# Shaping a minibinder against pyridoxamine 5'-phosphate oxidase

A phenylalanine, set between a glycine and an aspartate in a loop, was the landmark of this site on the target, pyridoxamine 5'-phosphate oxidase from Cellulomonas. All structures and outcomes here came from computational prediction, without experimental confirmation.

The target sequence: MTGPRSTEQRRQDALYRLGHDVDAWVATTDTDTGTPRLTPLSFLWHDEALLFSTSAGSPTARNLATNPSVQVGIGLTRDVVLVQGTVETLPAISEELGDAFAAKAGFDPRTLSTAYPYFRLMPRTIQVWREEDELAGRWVMRGGVWQ

The starting binder, of 94 residues: MKEEDKNDEEKFKKFIEAIDIIAEEIAKIFEKPGEKSPEEVRREITELFQQLYRYYRKLAKDMDEESKEELREEYREFLQSYLGKYQKKYPRFQ

Predicted complex (target, then binder):
């Protein structure tokens, strides 16, 4: 429309979605079969990472136990924000972080009757682009470093 | 009593007032079921939770550790009070 956004504008737009969007599409992979899974999860952006929680018995949780590689899609397909990175399962979560997650996600894993572990995604790359004219410069993060 | 303690007490009062305002806004949303899509309601309710959380963080920034903890406990009581209500009205598939 009016030309491509600058890298800094794209970074700010990505940070806005990370801070305000509630849900994202999370792609995980079964290590043994290569079978992909794509599921919506609520998330919190905190300390340069995405925090998720889902049922311990879910295919997503099982995938993450053996394959930490993840892609996350946030927002509209014509307004791309894609995060790629690696996930770790948190052994514990502070009271404050648990409160922040519950406020952002609208549910509190700590209170559920079945186990809902927390997963932390450390971003390695982030791409942000809307149309063909934004394919150049789409990488606003590479190697875990904002560009 | 220190001047910092008087400021912390004033911040605490302001936070309680903010809780009351946010609680009223949530109540208005719950009083009109079906007027908005579940997705619209999710965004509005969680934005209200986050507005109050951001205000807590703003007030707590310059408080001593004891006062920060008291403020956090007020936020947690609010949050716990309304999450159960929200999830009953708008359950999501997990």
């Amino acid at each position: 429309m009016t030309g491509p956004r600058s890298t800094e504008q794209r970074r700010q737009d990505a940070l806005y979605r990370l801070g305000h969007d509630v849900d994202a599409w999370v792609a995980t992979t079964d290590t043994d079969t290569g079978t992909p899974r794509l599921t919506p999860l609520s998330f919190l952006w905190h300390d340069e990472a995405l925090l998720f929680s889902t049922s311990a018995g879910s295919p997503t949780a099982r995938n993450l136990a053996t394959n930490p590689s993840v892609q996350v899609g946030i927002g509209l397909t014509r307004d791309v924000v894609l995060v790629q990175g690696t996930v770790e399962t948190l052994p514990a979560i502070s009271e404050e972080l648990g409160d922040a997650f519950a406020a952002k996600a609208g549910f509190d894993p700590r209170t559920l009757s079945t186990a809902y572990p927390y997963f932390r995604l450390m971003p390695r790359t982030i791409q942000v682009w809307r149309e063909e004219d934004e394919l150049a410069g789409r990488w606003v993060m590479r190697g875990g470093v904002w560009q | 009593m220190k001047e910092e303690d008087k400021n912390d007490e004033e911040k605490f009062k302001k936070f309680i007032e903010a809780i009351d305002i946010i609680a009223e806004e949530i109540a208005k949303i719950f009083e009109k079921p079906g007027e908005k899509s579940p997705e619209e309601v999710r965004r509005e309710i969680t934005e209200l939770f986050q507005q109050l959380y951001r205000y807590y963080r703003k007030l707590a920034k310059d408080m001593d550790e004891e006062s920060k903890e008291e403020l956090r406990e007020e936020y947690r009581e609010f949050l716990q009070s309304y999450l159960g209500k929200y999830q009953k009205k708008y359950p999501r598939f997990q």

## The C-terminal loop

The first candidate put proline in place of the binder's Arg92 and asparagine in place of Phe93. Neither old residue had assignable contacts, since the starting design could not be placed reliably. With both substitutions, predicted binding was stronger, and this became the current lead. Pro92 rested against target Phe107, while Asn93 hydrogen-bonded to target Asp23 and lay against Pro40. A stiffer loop and a new polar anchor may both have helped, though their contributions could not be separated.

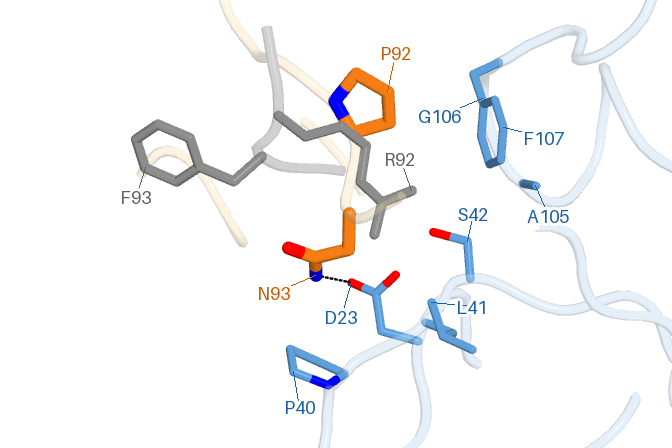
Pro92 and Asn93 near target Asp23, Pro40 and Phe107, with old side chains gray, new ones orange and target residues blue. Each close-up shows one of several predicted models, with close polar atoms joined by dashes; a bond that most other predictions lack is treated as absent in the text.

Next came valine in place of the binder's Tyr90, which had no consistent partner on the target. This form was predicted to grip less tightly and had no well-defined pose. Direct contacts did not explain the loss.

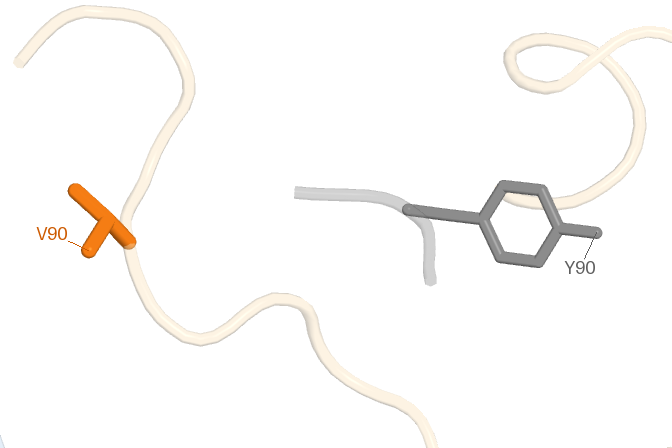
Valine in place of Tyr90, laid onto the earlier design's pose.

Aspartate in place of Asn93, the hydrogen-bond partner of target Asp23, shifted computed binding unfavorably. The binder's position became uncertain, probably because a hydrogen-bond donor had given way to a carboxylate facing another carboxylate.

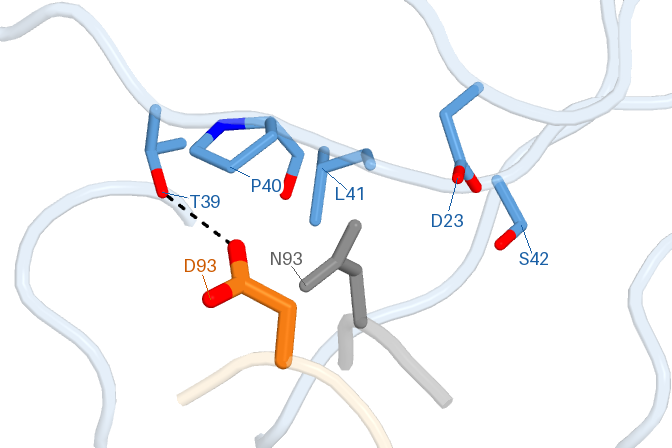
Aspartate in place of Asn93, near target Asp23, Pro40 and Ser42.

## The helices and the target's acidic residues

Asparagine in place of Tyr75, a residue of binder helix 3 that only grazed target Ala103, seemed to do nothing in the prediction. Asn75 found no lasting contact, suggesting a peripheral position, and the current lead stood.

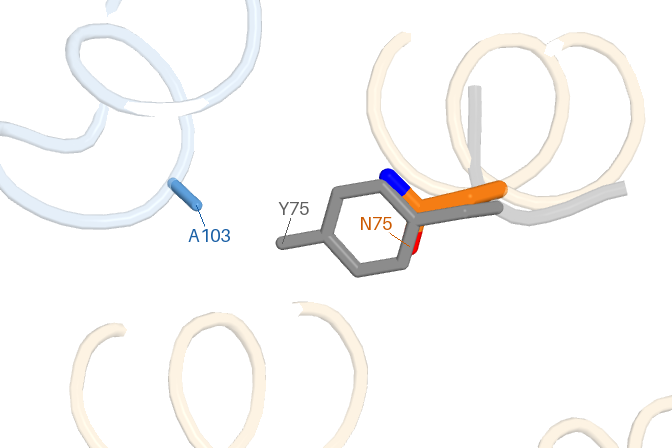
Asparagine in place of Tyr75, near target Ala103.

In binder helix 2, Arg42 formed a salt bridge with target Asp23 and a hydrogen bond to target Ser42. With glycine in its place, predicted binding was far weaker than for the current lead, and no reliable pose emerged. Glycine offered no side chain for either partner and may also have loosened the helix.

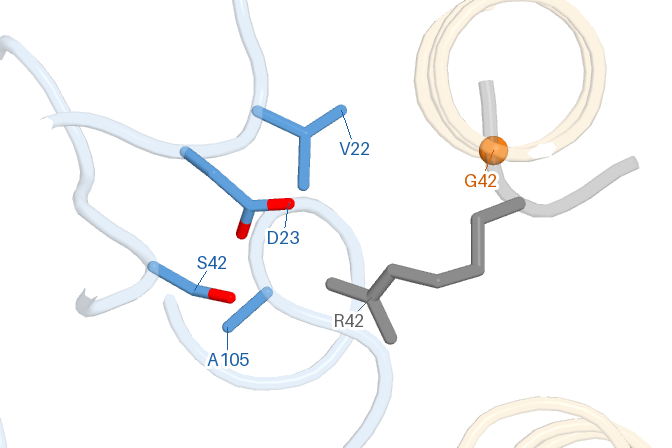
Glycine in place of Arg42, near target Asp23 and Ser42.

Another candidate combined lysine in place of Glu47, which brushed target His20, with methionine in place of Arg72, which paired with target Glu95 and Asp99. It was modelled as gripping less tightly and could not be placed with confidence. Lost salt bridges were a plausible cause, but neither substitution was tried alone.

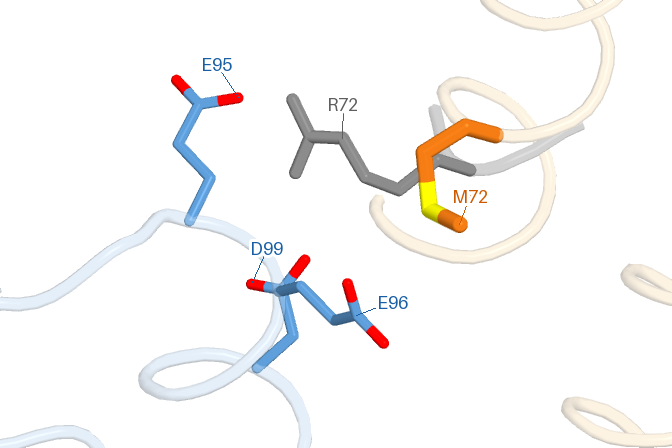
Methionine in place of Arg72, near target Glu95, Glu96 and Asp99.

Asparagine in place of Arg42, the partner of target Asp23 and Ser42, moved predicted binding unfavorably and left the pose unresolved. A short, neutral amide presumably could not reproduce the reach and bonding geometry of arginine's guanidinium.

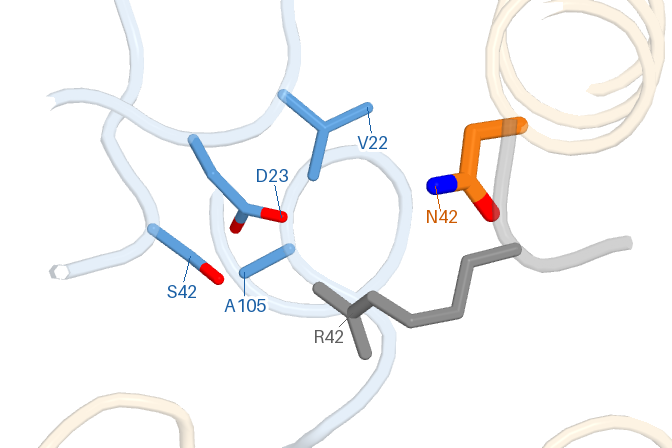
Asparagine in place of Arg42, near target Asp23 and Ser42.

Arginine in place of Gln80, which hydrogen-bonded from helix 3 to target Asp108, appeared to make no difference to computed binding and was not kept. Arg80 had no steady partner, and binder Leu79 lost its packing against target Ala102. Neither interaction seemed essential.

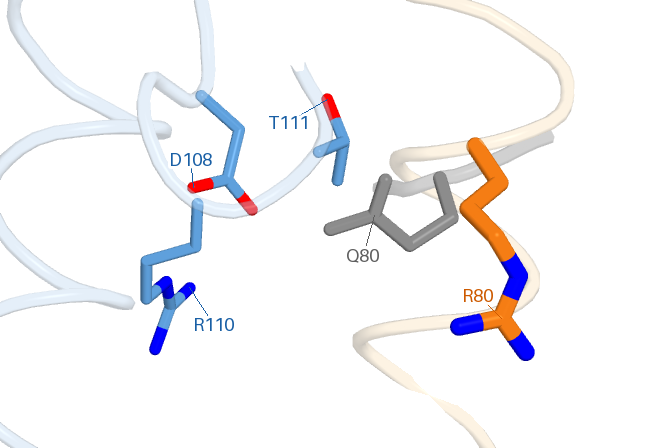
Arginine in place of Gln80, near target Asp108, Arg110 and Thr111.

One turn along, the binder's Leu83 lay against target Gly106. With alanine in its place, expected binding was about the same, so the current lead kept leucine. Ala83 scarcely reached the glycine, implying that bulk here mattered little.

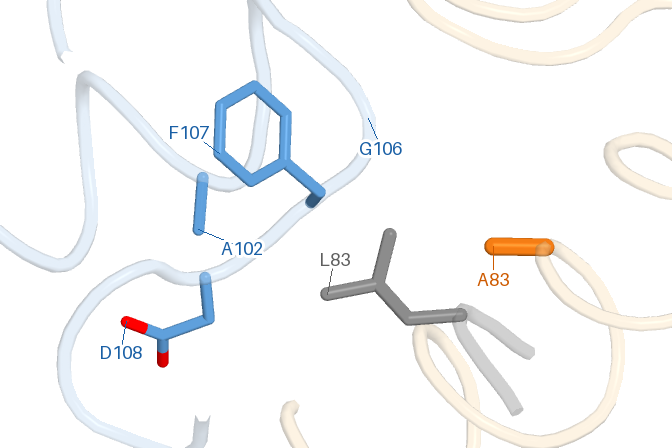
Alanine in place of Leu83, near target Gly106 and Phe107.

Lysine in place of Arg57 altered the helix 2 residue that formed a salt bridge with target Glu96. This form was predicted to grip just as tightly and was not adopted. Lys57 only skimmed Glu96, so a nearby positive charge may have sufficed.

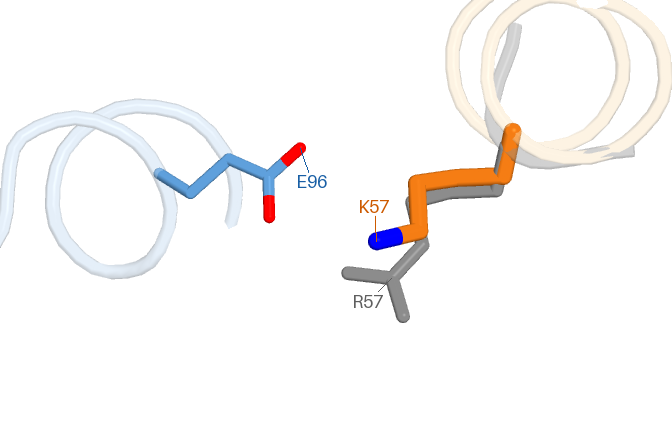
Lysine in place of Arg57, beside target Glu96.

## The face of helix 2 and the binder's tail

One candidate carried methionine in place of Phe49, which sat against target Ala103, and histidine in place of Gln94, which contacted target Phe107 and Tyr116 and made a backbone hydrogen bond to Thr54. The pair left modelled binding where it was and was not carried forward. His94 kept those contacts and added a hydrogen bond to Tyr116, while Met49 hardly met Ala103. A gain and a loss may have cancelled, or both substitutions may have been neutral.

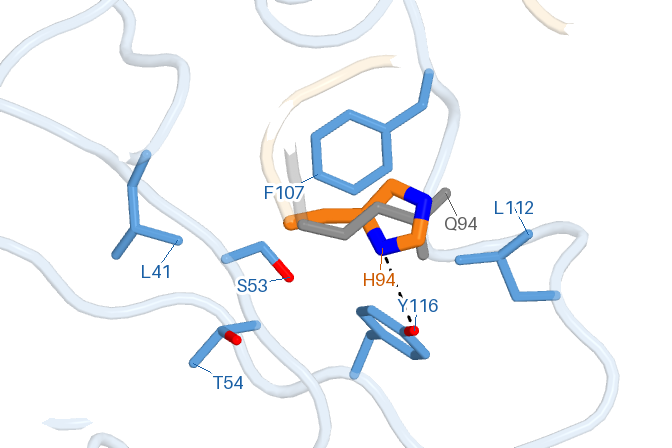
Histidine in place of Gln94, near target Thr54, Phe107 and Tyr116.

Phenylalanine in place of Tyr53, whose ring lay on target Asp99 and Ala100, seemed to help predicted binding greatly, and this candidate became the current lead. Phe53 sat against target Glu96 and Ala100. Removing the hydroxyl probably let the ring settle onto the target helix without the cost of stripping water from a polar group.

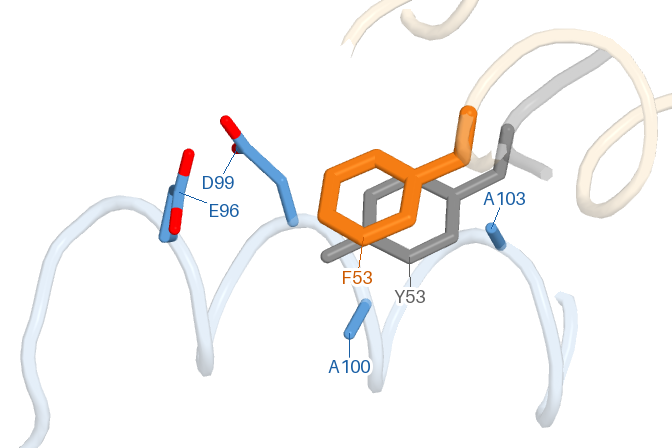
Phenylalanine in place of Tyr53, near target Glu96, Asp99 and Ala100.

With lysine in place of Arg42, which still engaged target Asp23 and Ser42, computed binding was far weaker than for the current lead. Yet Lys42 kept both interactions, touched target Val22 and hydrogen-bonded to the backbone of target Ala105. Elsewhere, binder Gln87 lost its hydrogen bond to the target's Gly106 backbone, and binder Asn93 lost its packing against target Pro40 and Leu41. Charge alone was apparently insufficient; arginine's shape may have kept the neighboring contacts aligned.

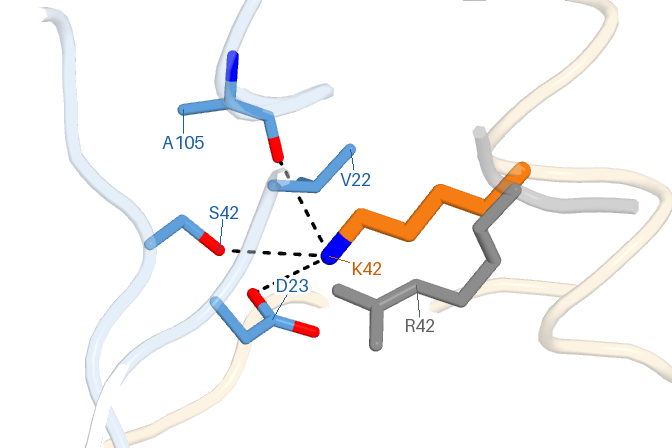
Lysine in place of Arg42, near target Val22, Asp23, Ser42 and Ala105.

Methionine in place of Gln50, which leaned on target Ala103 and Lys104, gave a form predicted to grip more tightly, and it became the current lead. Met50 kept the same partners, while binder Pro92 gained contact with target Gly106 and binder Arg76 lost a salt bridge to target Glu95. A flexible nonpolar chain likely suited the alanine methyl and lysine's hydrocarbon stem better than an amide did.

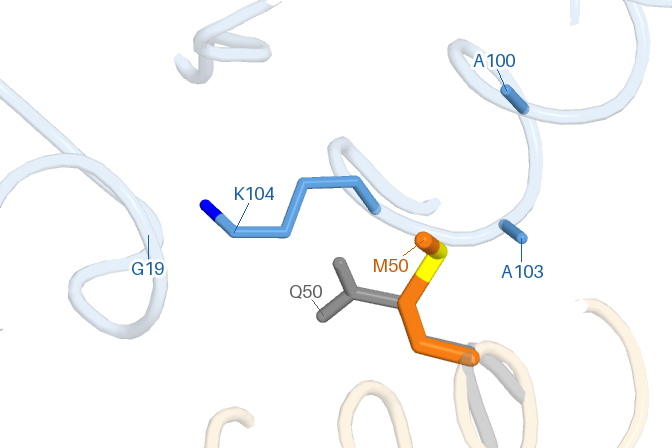
Methionine in place of Gln50, near target Ala103 and Lys104.

## Around the target's Phe107 loop and adjoining helix

Valine in place of Tyr90, which still lacked a regular target contact, was then tried in this background. It shifted predicted binding very unfavorably. Val90 grazed target Leu112 and Tyr116, and contacts appeared elsewhere, including binder Pro91 with target Phe107. However, binder Met50 came away from target Ala103, and binder Tyr86 and Gln87 lost their hold on target Gly106. Tyrosine may have supported the binder's loop conformation, which would fit both valine results.

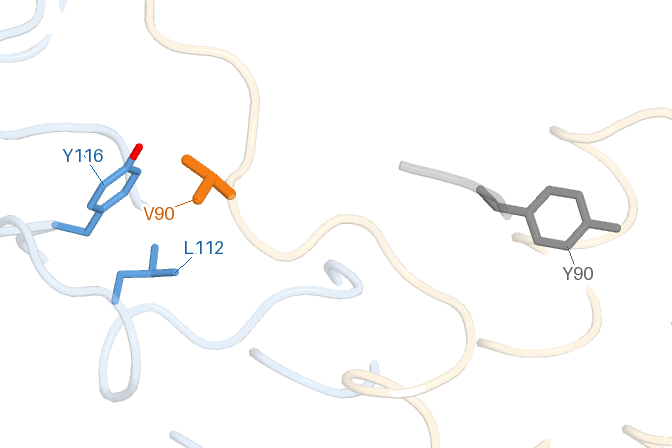
Valine in place of Tyr90 near target Leu112 and Tyr116, with the old binder laid onto the new pose.

Lysine in place of Arg42, at target Asp23 and Ser42, was next combined with isoleucine in place of Thr46, which touched target Lys104. The combination seemed to hurt modelled binding badly. Ile46 reached target Val22 as well as Lys104, but Lys42 made only glancing contacts, and binder Phe49, Tyr86 and Gln87 lost packing. Lysine alone had already been costly, so isoleucine evidently failed to rescue it, and its own effect remained unknown.

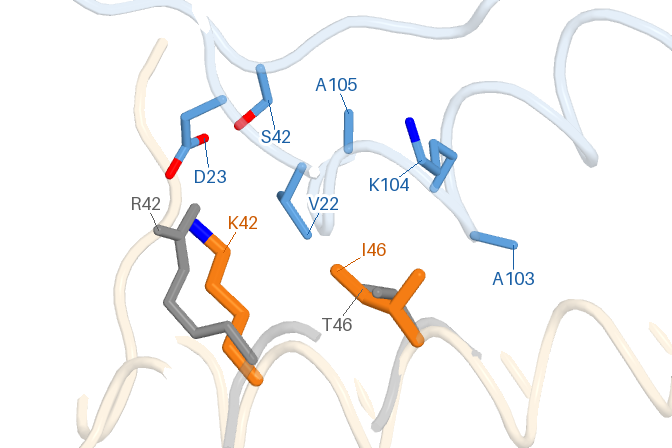
Isoleucine in place of Thr46 and lysine in place of Arg42, near target Val22, Asp23, Ser42 and Lys104.

Tyrosine in place of Phe49, over target Ala103, was paired with methionine in place of Arg57, the salt-bridge partner of target Glu96. With both present, predicted binding was far weaker than for the current lead. Tyr49 stayed on Ala103 and Met57 scarcely met Glu96, while binder Arg76 gained salt bridges to target Glu95 and Asp99. The added hydroxyl, the missing charge or both could have been responsible.

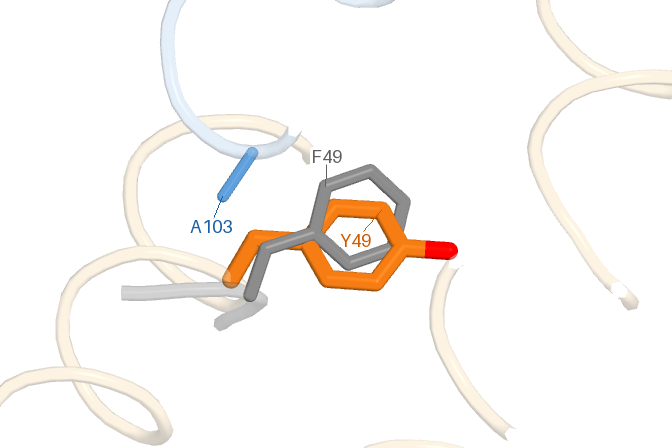
Tyrosine in place of Phe49, beside target Ala103.

Tyrosine in place of Phe49, at the same Ala103 contact, was also tried alone. This form was expected to grip less tightly. The ring still lay on Ala103, and binder Arg76 and Leu79 gained contacts with the target's acidic residues, so the cost may have come from putting a hydroxyl in a nonpolar spot. The milder loss suggested that Met57 had added to the damage in the preceding pair.

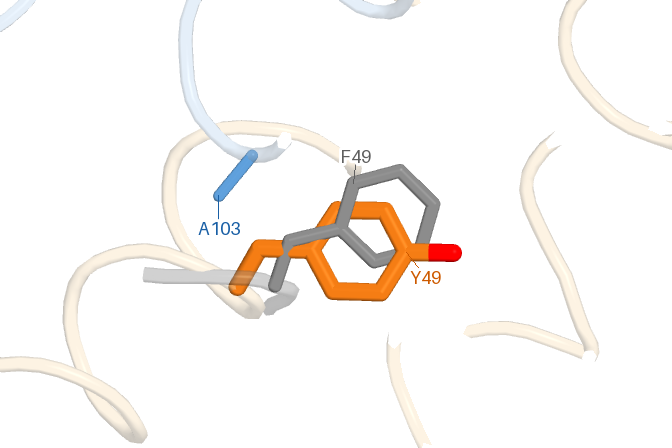
The single substitution of tyrosine for Phe49, beside target Ala103.

## The whole interface

The best design carried Met50, Phe53, Pro92 and Asn93. It had a confidently modelled interface and was predicted to bind far better than the start.

Its sequence: MKEEDKNDEEKFKKFIEAIDIIAEEIAKIFEKPGEKSPEEVRREITELFMQLFRYYRKLAKDMDEESKEELREEYREFLQSYLGKYQKKYPPNQ

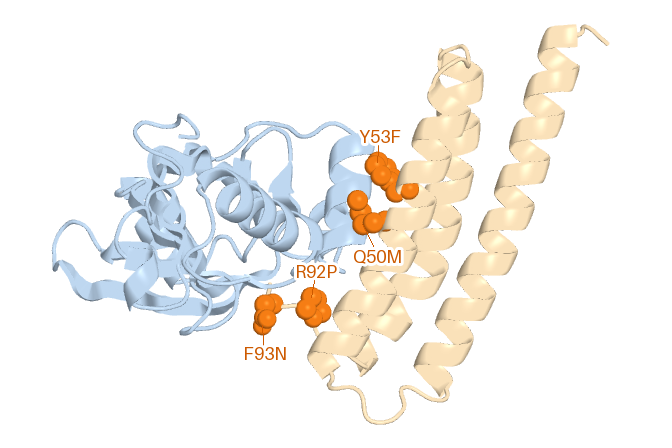
The final complex, with the target pale blue, the binder pale orange and the side chains that differ from the start as orange spheres.

The predictions favored a binder that met target Asp23 and Ser42 with arginine at position 42 and a neutral asparagine at 93, alongside proline at 92 against the target's Gly106 and Phe107. On the target helix, around Ala100, Ala103 and Lys104, they favored nonpolar binder side chains: phenylalanine at 49 and 53, and methionine at 50. Positive charge at binder positions 57 and 72 appeared to suit the target's acidic patch, though that evidence rested on paired substitutions. Binder Tyr90 was worth keeping despite having no steady target contact, whereas positions 75, 80 and 83 tolerated the substitutions tried.

The predictions argued against an acid at binder position 93, a ring hydroxyl at 49 or 53, valine at 90, and every replacement tried for Arg42, even lysine.